The target is 5-formyltetrahydrofolate cyclo-ligase, an enzyme of folate metabolism, from Chlorobiaceae. The site combines an arginine-rich helix with neighboring strands and loops that carry charged and aromatic side chains.

Target sequence: MNKAESKERIRRECRERRASMDSEEWRSASSLIAENVAGIQEFREARTVMMYLSMNERREVDTAPLISLCASFGNSSLYVPVTRGETLCMVPFNEGDEVTDGRFGQPEPVSDNGCADVLPDVVILPVVAVDREGRRLGYGKGYYDRFIAGLRLQGATPFTLAVAFSFQLVSHVPEDPWDEKIDCVVTEKEVVRF

Starting minibinder, 88 residues: GPMTEGEKKARLAEVEAEALELMRKEIAEYLGRGRNSRVVEAAVLDAVSDLLIAAHFEYPALTLDELDAIFSRVIREAREELAEAERR

The two are predicted to dock like this:
């Protein structure tokens, strides 16, 4: 089985398993992930957090509990990604802000005050799959890889944290040369640092 | 060289046909394995969005807005097919 076929099989399997979660299973696992993220010092100390808005109908890890945690700390500014051409733009976001469907059904803030010119301390990102050596299969055809690489070229060192369900932690993910390293993955069962 | 407007229109039509084919193939496969409509819809829409985003990177002249319009039409048709299948 070649690399492209192996990646597509992993995508299909993880996609199906994720979509088969009922709402109680999905909500419970997402809450446990948020509890595990809350224990991460880099997240608790962050002044600037970029975090995706989850596509809940597609059973992405629910980011609503994480947004609530950021708000409860009171010392961080939250930003959400919006697609701009071939990269991501950080848009300020507050808990309770109105959300609409953007391109390809991705949630976006209704009030878009333009891209922020700040560097995040923490980037929370979704994955399709990840292995224990930090190889990951992402969404969006490299948007996060481009975004993270761009930050690093500016001299930033954000703490990069993937959130995933435990079944998305697979035995092996085929590697591409353009994949940006991440620092951590958090599931409902464990925290894995790379 | 740059893609002409005629070439762009033809490529968009090809991408839409490919997305519709993928959607129908995935629906048939998942329903054939006994998956319920919600599971099928979620998985199919993820696969179609991946295809359309990949088309943008392969052909940058096809804008994300144009491909999102295709996505919306394919979603509508997928939902209609799943609603029809559920009535049987």
């Amino acid at each position: 089985m070649n690399k492209a076929e192996s990646k597509e099989r992993i995508r299909r399997e993880c996609r199906e398993r994720r979509a088969s979660m009922d709402s109680e299973e999905w909500r419970s696992a997402s809450s446990l992930i948020a509890e595990n993220v809350a224990g991460i010092q880099e997240f608790r100390e962050a002044r600037t957090v970029m975090m995706y808005l989850s596509m809940n109908e597609r059973r992405e890890v629910d980011t609503a509990p994480l947004i609530s945690l950021c708000a409860s700390f009171g010392n961080s500014s939250l930003y959400v990604p919006v697609t701009r051409g071939e990269t991501l733009c950080m848009v300020p976001f507050n808990e309770g802000d109105e959300v609409t469907d953007g391109r390809f059904g991705q949630p976006e803030p209704v009030s878009d005050n333009g891209c922020a010119d700040v560097l995040p301390d923490v980037v929370i990102l979704p994955v399709v799959a990840v292995d224990r050596e930090g190889r990951r299969l992402g969404y969006g055809k490299g948007y996060y890889d481009r975004f993270i690489a761009g930050l690093r070229l500016q001299g930033a060192t954000p703490f990069t944290l993937a959130v995933a369900f435990s079944f998305q932690l697979v035995s092996h993910v085929p590697e591409d040369p353009w994949d940006e390293k991440i620092d951590c993955v958090v599931t409902e069962k464990e925290v894995v640092r790379f | 060289g740059p893609m002409t407007e005629g070439e762009k229109k033809a490529r968009l039509a090809e991408v839409e046909a490919e997305a519709l084919e993928l959607m129908r193939k995935e629906i048939a496969e998942y329903l054939g394995r006994g998956r319920n409509s919600r599971v099928v819809e979620a998985a199919v829409l993820d696969a179609v969005s991946d295809l359309l985003i990949a088309a943008h990177f392969e052909y940058p002249a096809l804008t994300l807005d144009e491909l999102d319009a295709i996505f919306s039409r394919v979603i509508r048709e997928a939902r209609e097919e799943l609603a029809e299948a559920e009535r049987r």

None of these binders has been made or tested, so all structures and binding effects are predictions. Each trial mutates the parent sequence, meaning the best design so far, and is compared with it.

## Trial 1: Y30R/V39F/S49Y/L52E

Q: Binder residues Tyr30, Val39 and Leu52 rest against target Glu16, Ala19 and Phe104, respectively, while Ser49 grazes target Arg58 and Phe104. What does Y30R/V39F/S49Y/L52E do?

A: It is predicted to weaken binding greatly and is dropped. No reliable bound structure emerges. Placing a charge against the target's Phe104 ring may be costly, but any of the four mutations could contribute.

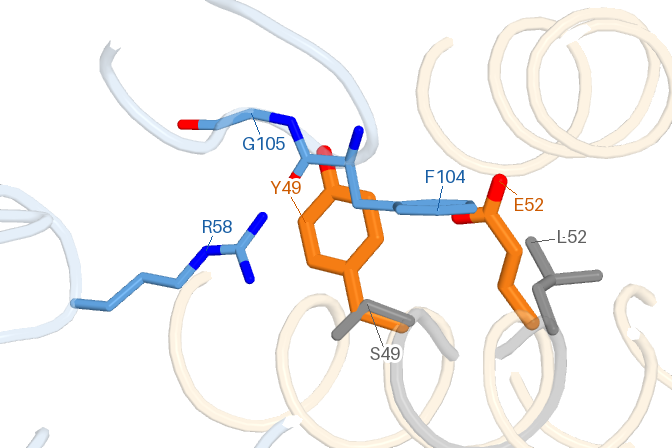
S49Y and L52E, overlaid on the parent's pose near target Arg58, Phe104 and Gly105, with old side chains gray, new ones orange and target residues blue. Only one of the repeated predictions is pictured each time, with dashes for its possible hydrogen bonds; the text goes by what most predictions agree on, which may be fewer bonds.

## Trial 2: A47L/S49V

Q: On binder helix 2, Ala47 lies against target Arg15, and Ser49 skims target Arg58 and Phe104. How does the more hydrophobic A47L/S49V fare?

A: It underperforms badly in silico, and the parent sequence stays. The binder cannot be placed with certainty. Perhaps the larger nonpolar groups crowd the target's arginines.

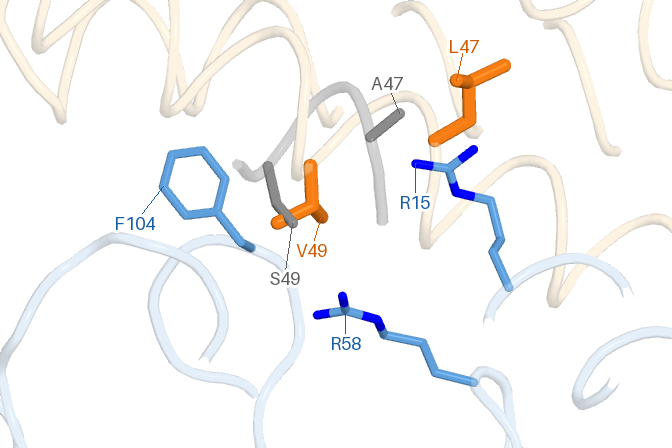
S49V and A47L beside target Arg15, Arg58 and Phe104.

## Trial 3: A42L/D46A/D68S/F71G

Q: The binder's Ala42 brushes target Glu57 and Arg58, and its Asp46 forms a salt bridge with target Arg18. On helix 3, Asp68 hydrogen-bonds to the backbone of target Phe104, which binder Phe71 also contacts. What follows from A42L/D46A/D68S/F71G?

A: Binding is predicted to weaken sharply, so the variant is discarded. There is no dependable complex to inspect, though losing two carboxylates and an aromatic ring plausibly costs both polar bonds and packing.

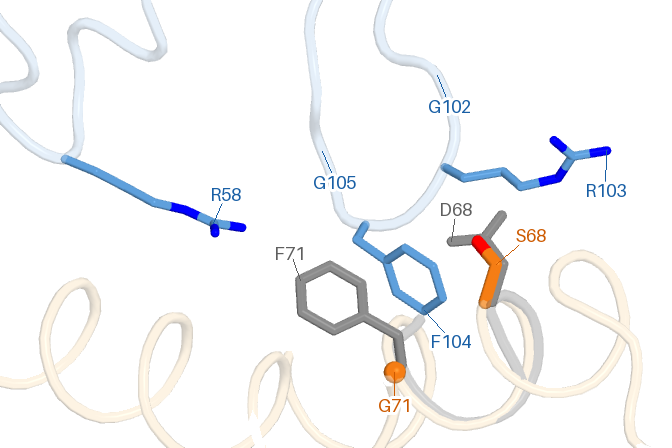
D68S and F71G, overlaid on the parent's pose, with target Arg58 and Gly102 through Gly105.

## Trial 4: A43L/A54D

Q: On binder helix 2, Ala43 only just reaches target Arg15 and Ala19, and Ala54 has a glancing contact with target Lys141. What happens with A43L/A54D?

A: It outperforms the parent sequence by a wide margin in silico, and both mutations carry forward. Leu43 lies across target Arg15, Glu16 and Ala19, while Asp54 meets target Lys141. Leucine probably fills spare room along the target helix, and aspartate complements the lysine's charge, but this trial cannot divide the credit.

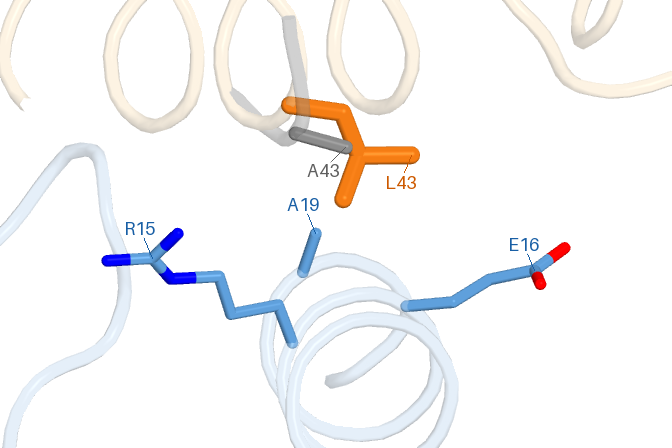
A43L with target Arg15, Glu16 and Ala19.

## Trial 5: L45W/F57L

Q: Binder Leu45 leans on target Arg58, and Phe57, farther along helix 2, sits among target Glu86, Lys141, Tyr143 and Arg146. What is the effect of L45W/F57L?

A: The pair is predicted to weaken binding and is not kept. Trp45 adds contacts with target Met55, Phe104 and Gly105, including a backbone hydrogen bond. However, Leu57 no longer reaches target Tyr143 or Arg146, and binder Asp46 loses its packing against target Arg58. Those losses may outweigh the gains.

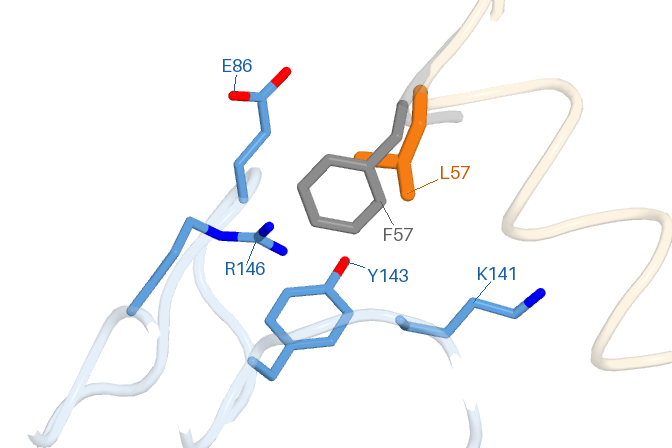
F57L among target Glu86, Lys141, Tyr143 and Arg146.

## Trial 6: S49Q/I53Y

Q: In the current parent sequence, Ser49 hydrogen-bonds to target Arg58, and both Ser49 and Ile53 touch target Phe104. How does S49Q/I53Y compare?

A: Predicted binding is about the same, so the parent sequence stands. Gln49 preserves the serine's contacts, and Tyr53 adds target Lys141, Tyr143 and a hydrogen bond to Gln106. Binder Asp46 and Asp54 lose some packing, which may cancel the benefit.

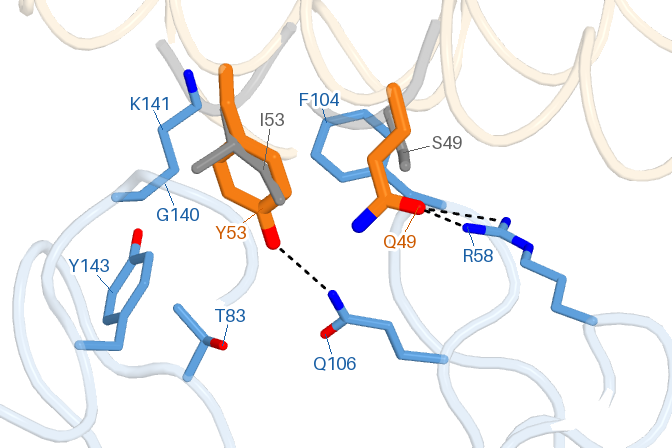
I53Y and S49Q with target residues including Arg58, Phe104, Gln106, Lys141 and Tyr143.

## Trial 7: L64M/L67W

Q: Leu64 and Leu67 on binder helix 3 both press against target Phe104, and Leu64 also meets target Arg103. What comes of L64M/L67W?

A: It underperforms severely in silico and is set aside. With no trustworthy bound arrangement, crowding of target Phe104 by the bulky tryptophan is only a guess, and methionine may contribute too.

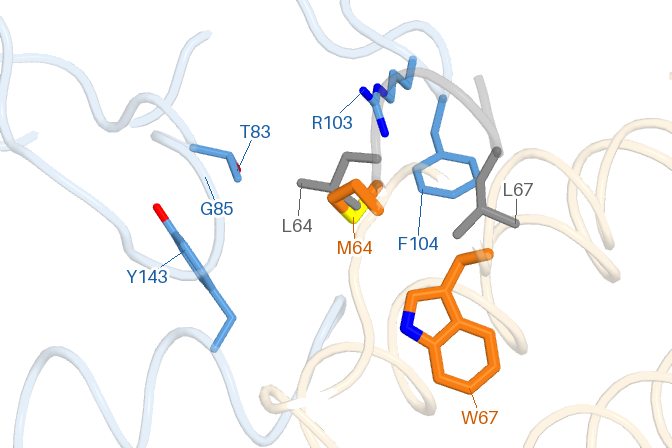
L64M and L67W near target Thr83, Gly85, Arg103, Phe104 and Tyr143.

## Trial 8: R33K

Q: Arg33 on binder helix 1 forms a salt bridge with target Glu16 but lies near the like-charged target Arg12. What does R33K do?

A: It is predicted to weaken binding, so arginine stays. Lys33 retains the bridge and avoids the close approach to Arg12, so the contacts do not explain the result.

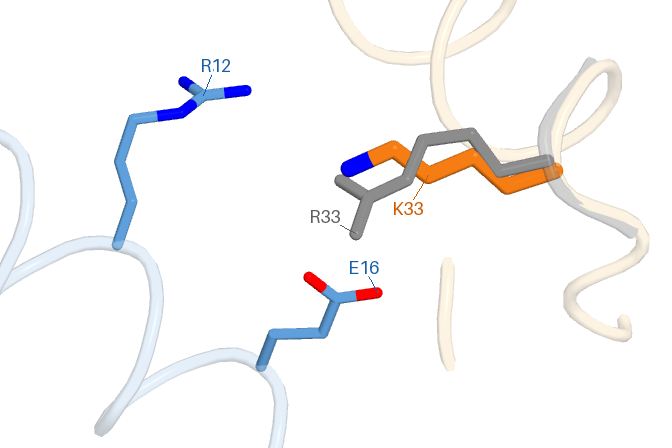
R33K with target Arg12 and Glu16.

## Trial 9: L67Y

Q: Binder Leu67 makes a nonpolar contact with target Phe104. How does L67Y fare alone?

A: Tyrosine is predicted to weaken binding greatly and is rejected, with no reliable complex emerging. Together with the tryptophan variant, this suggests that position 67 has room for leucine but not for a large aromatic ring.

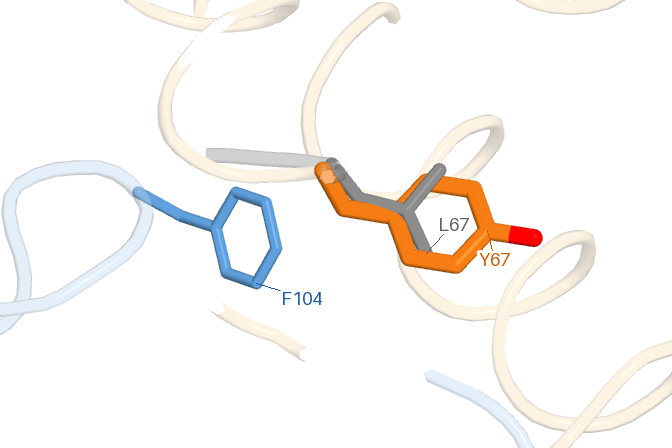
L67Y, overlaid on the parent's pose, beside target Phe104.

## Trial 10: F71W

Q: One turn along binder helix 3, Phe71 also rests against target Phe104. What happens with F71W?

A: This variant outperforms in silico and becomes the parent sequence. Trp71 contacts target Gly105 as well as Phe104, and binder Arg79 gains a salt bridge with target Glu57. The broader ring probably covers more of this surface, where glycine leaves room for it.

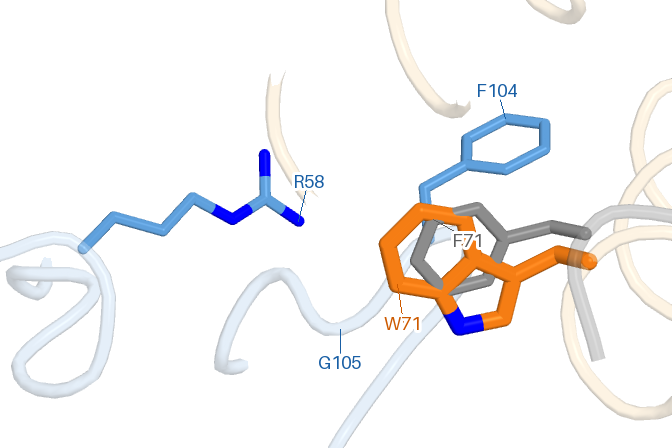
F71W with target Arg58, Phe104 and Gly105.

## Trial 11: R33K

Q: With Trp71 in place, binder Arg33 still pairs with target Glu16. How does R33K behave in this background?

A: It roughly ties in silico and is not adopted. Lys33 now only grazes Glu16, yet it underperforms in trial 8 with the bridge intact. That bridge alone seems a poor guide to the outcome.

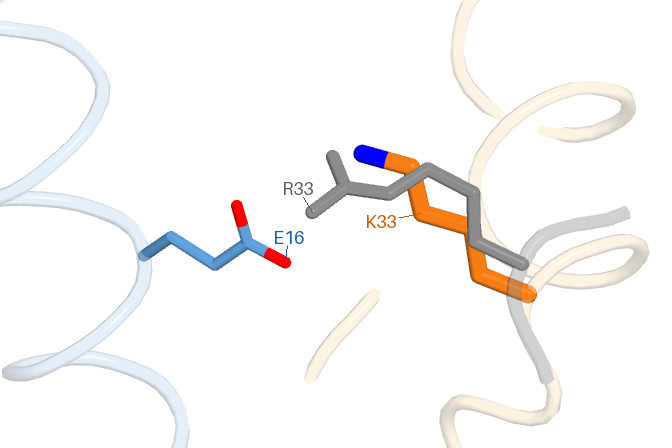
R33K beside target Glu16.

## Trial 12: R35H

Q: Arg35, in the loop after binder helix 1, also forms a salt bridge with target Glu16. What does R35H change?

A: Predicted binding hardly moves, and the parent sequence remains. His35 sits against Glu16 and hydrogen-bonds to it, perhaps making up for the lost charge pair. Elsewhere, binder Leu45 and Arg79 lose their contacts with target Arg58 and Glu57, and binder Arg33 comes close to target Arg12.

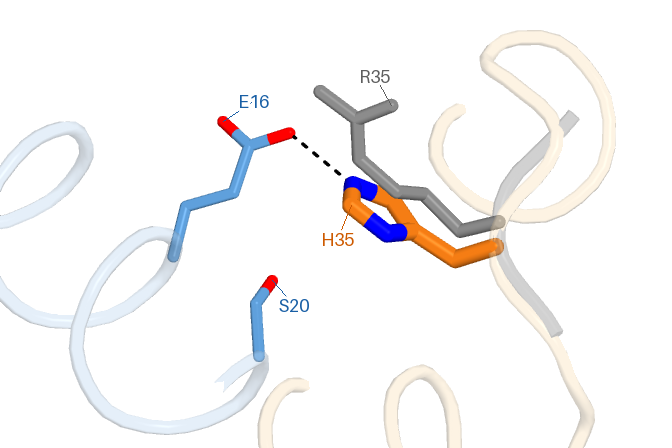
R35H near target Glu16 and Ser20.

## Trial 13: R33K/R35H/D54A/S72R

Q: Binder Arg33 and Arg35 pair with target Glu16, binder Asp54 pairs with target Lys141, and Ser72 on helix 3 has no lasting target contact. What is the result of R33K/R35H/D54A/S72R?

A: The combination is predicted to strengthen binding, and all four mutations carry forward. Arg72 hydrogen-bonds to the backbone of target Asp101 and Gly102. Lys33 and His35 both engage target Glu16, while Ala54 gives up its predecessor's salt bridge. Binder Val39 and Asp68 also gain packing against target Ser20 and Phe104, respectively. Arginine's long reach is a plausible explanation, but S72R is never tried alone.

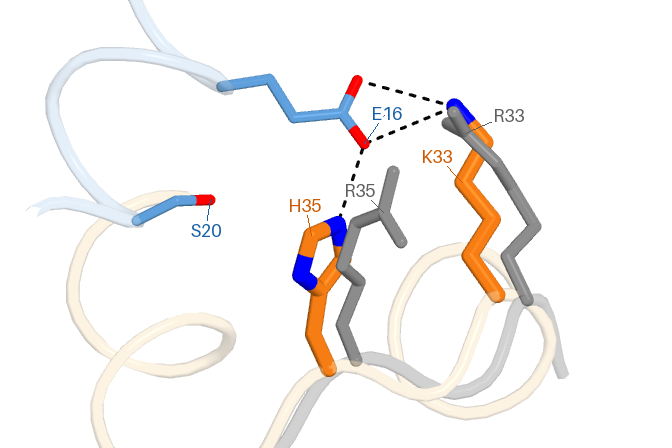
R35H and R33K with target Glu16 and Ser20.

## Trial 14: K25E

Q: Lys25 on binder helix 1 makes no consistent contact with the target. What does the charge reversal K25E do?

A: Performance in silico is essentially unchanged, and lysine stays. Glu25 finds no steady partner either, so the position is probably too far from the target to matter much.

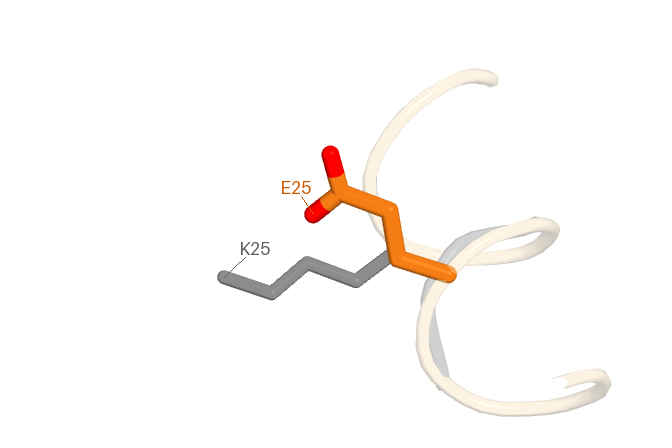
K25E, with no target residue near enough to draw.

## Trial 15: A42V/D46H/L52E/D65E

Q: Binder Ala42 skims target Ala19, Glu57 and Arg58, while Asp46 now forms salt bridges with target Arg15, Arg18 and Arg58. Binder Leu52 touches target Phe104, and Asp65 pairs with target Arg103. How does A42V/D46H/L52E/D65E fare?

A: It underperforms heavily in silico and is dropped. The bound arrangement is uncertain, but losing the acid among the arginines and adding one beside Phe104 are both likely costs.

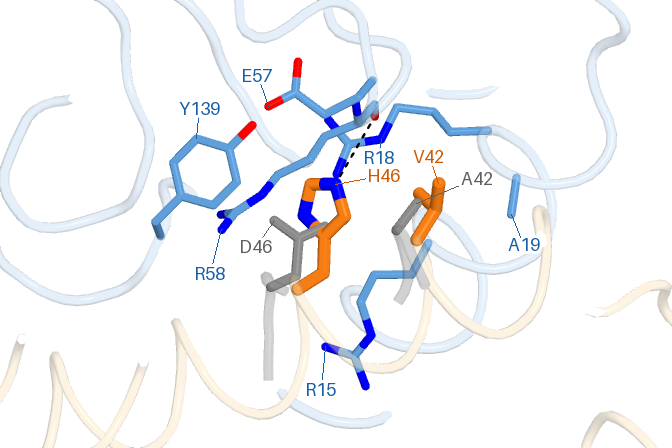
D46H and A42V with target residues including Arg15, Arg18, Glu57 and Arg58.

## What the predictions favor

The best design comes from trial 13. It carries R33K/R35H/A43L/F71W/S72R and far outperforms the starting binder in silico.

Final sequence: GPMTEGEKKARLAEVEAEALELMRKEIAEYLGKGHNSRVVEALVLDAVSDLLIAAHFEYPALTLDELDAIWRRVIREAREELAEAERR

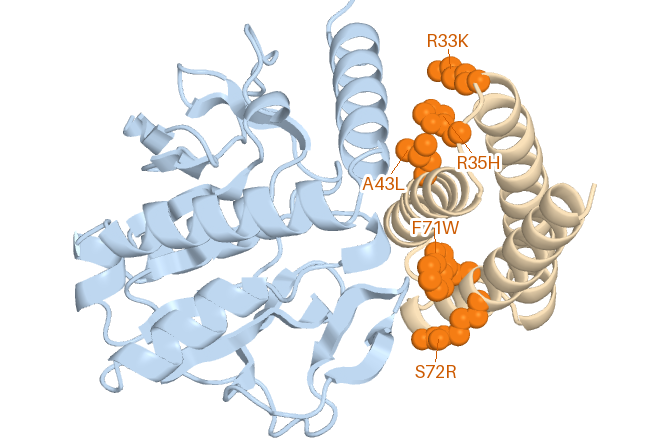
The final complex, with the target pale blue, the binder pale orange and side chains that differ from the start as orange spheres.

The predictions favor a hydrophobic cradle for target Phe104, built from binder Leu52, Ile53, Leu64, Leu67 and Trp71. Size preferences are local: tryptophan suits position 71, while leucine suits 67. Alongside, binder Asp68 and Arg72 hydrogen-bond to the target backbone, and Asp65 pairs with target Arg103.

On helix 2, the favored designs offer the acids Asp46 and Asp50 to the target's arginines, lay Leu43 along the target helix, and keep aromatic Phe57 against target Tyr143 and Arg146. Binder positions 33 and 35 supply positive or hydrogen-bonding partners for target Glu16, while an acid at 54 appears optional.

The clearest thing to avoid is a large aromatic at binder position 67. Charge at 52, loss of the acid at 46, smaller side chains at 57 or 71, and added hydrophobic bulk at 47 and 49 also look unfavorable in silico, though that evidence comes only from combined mutations.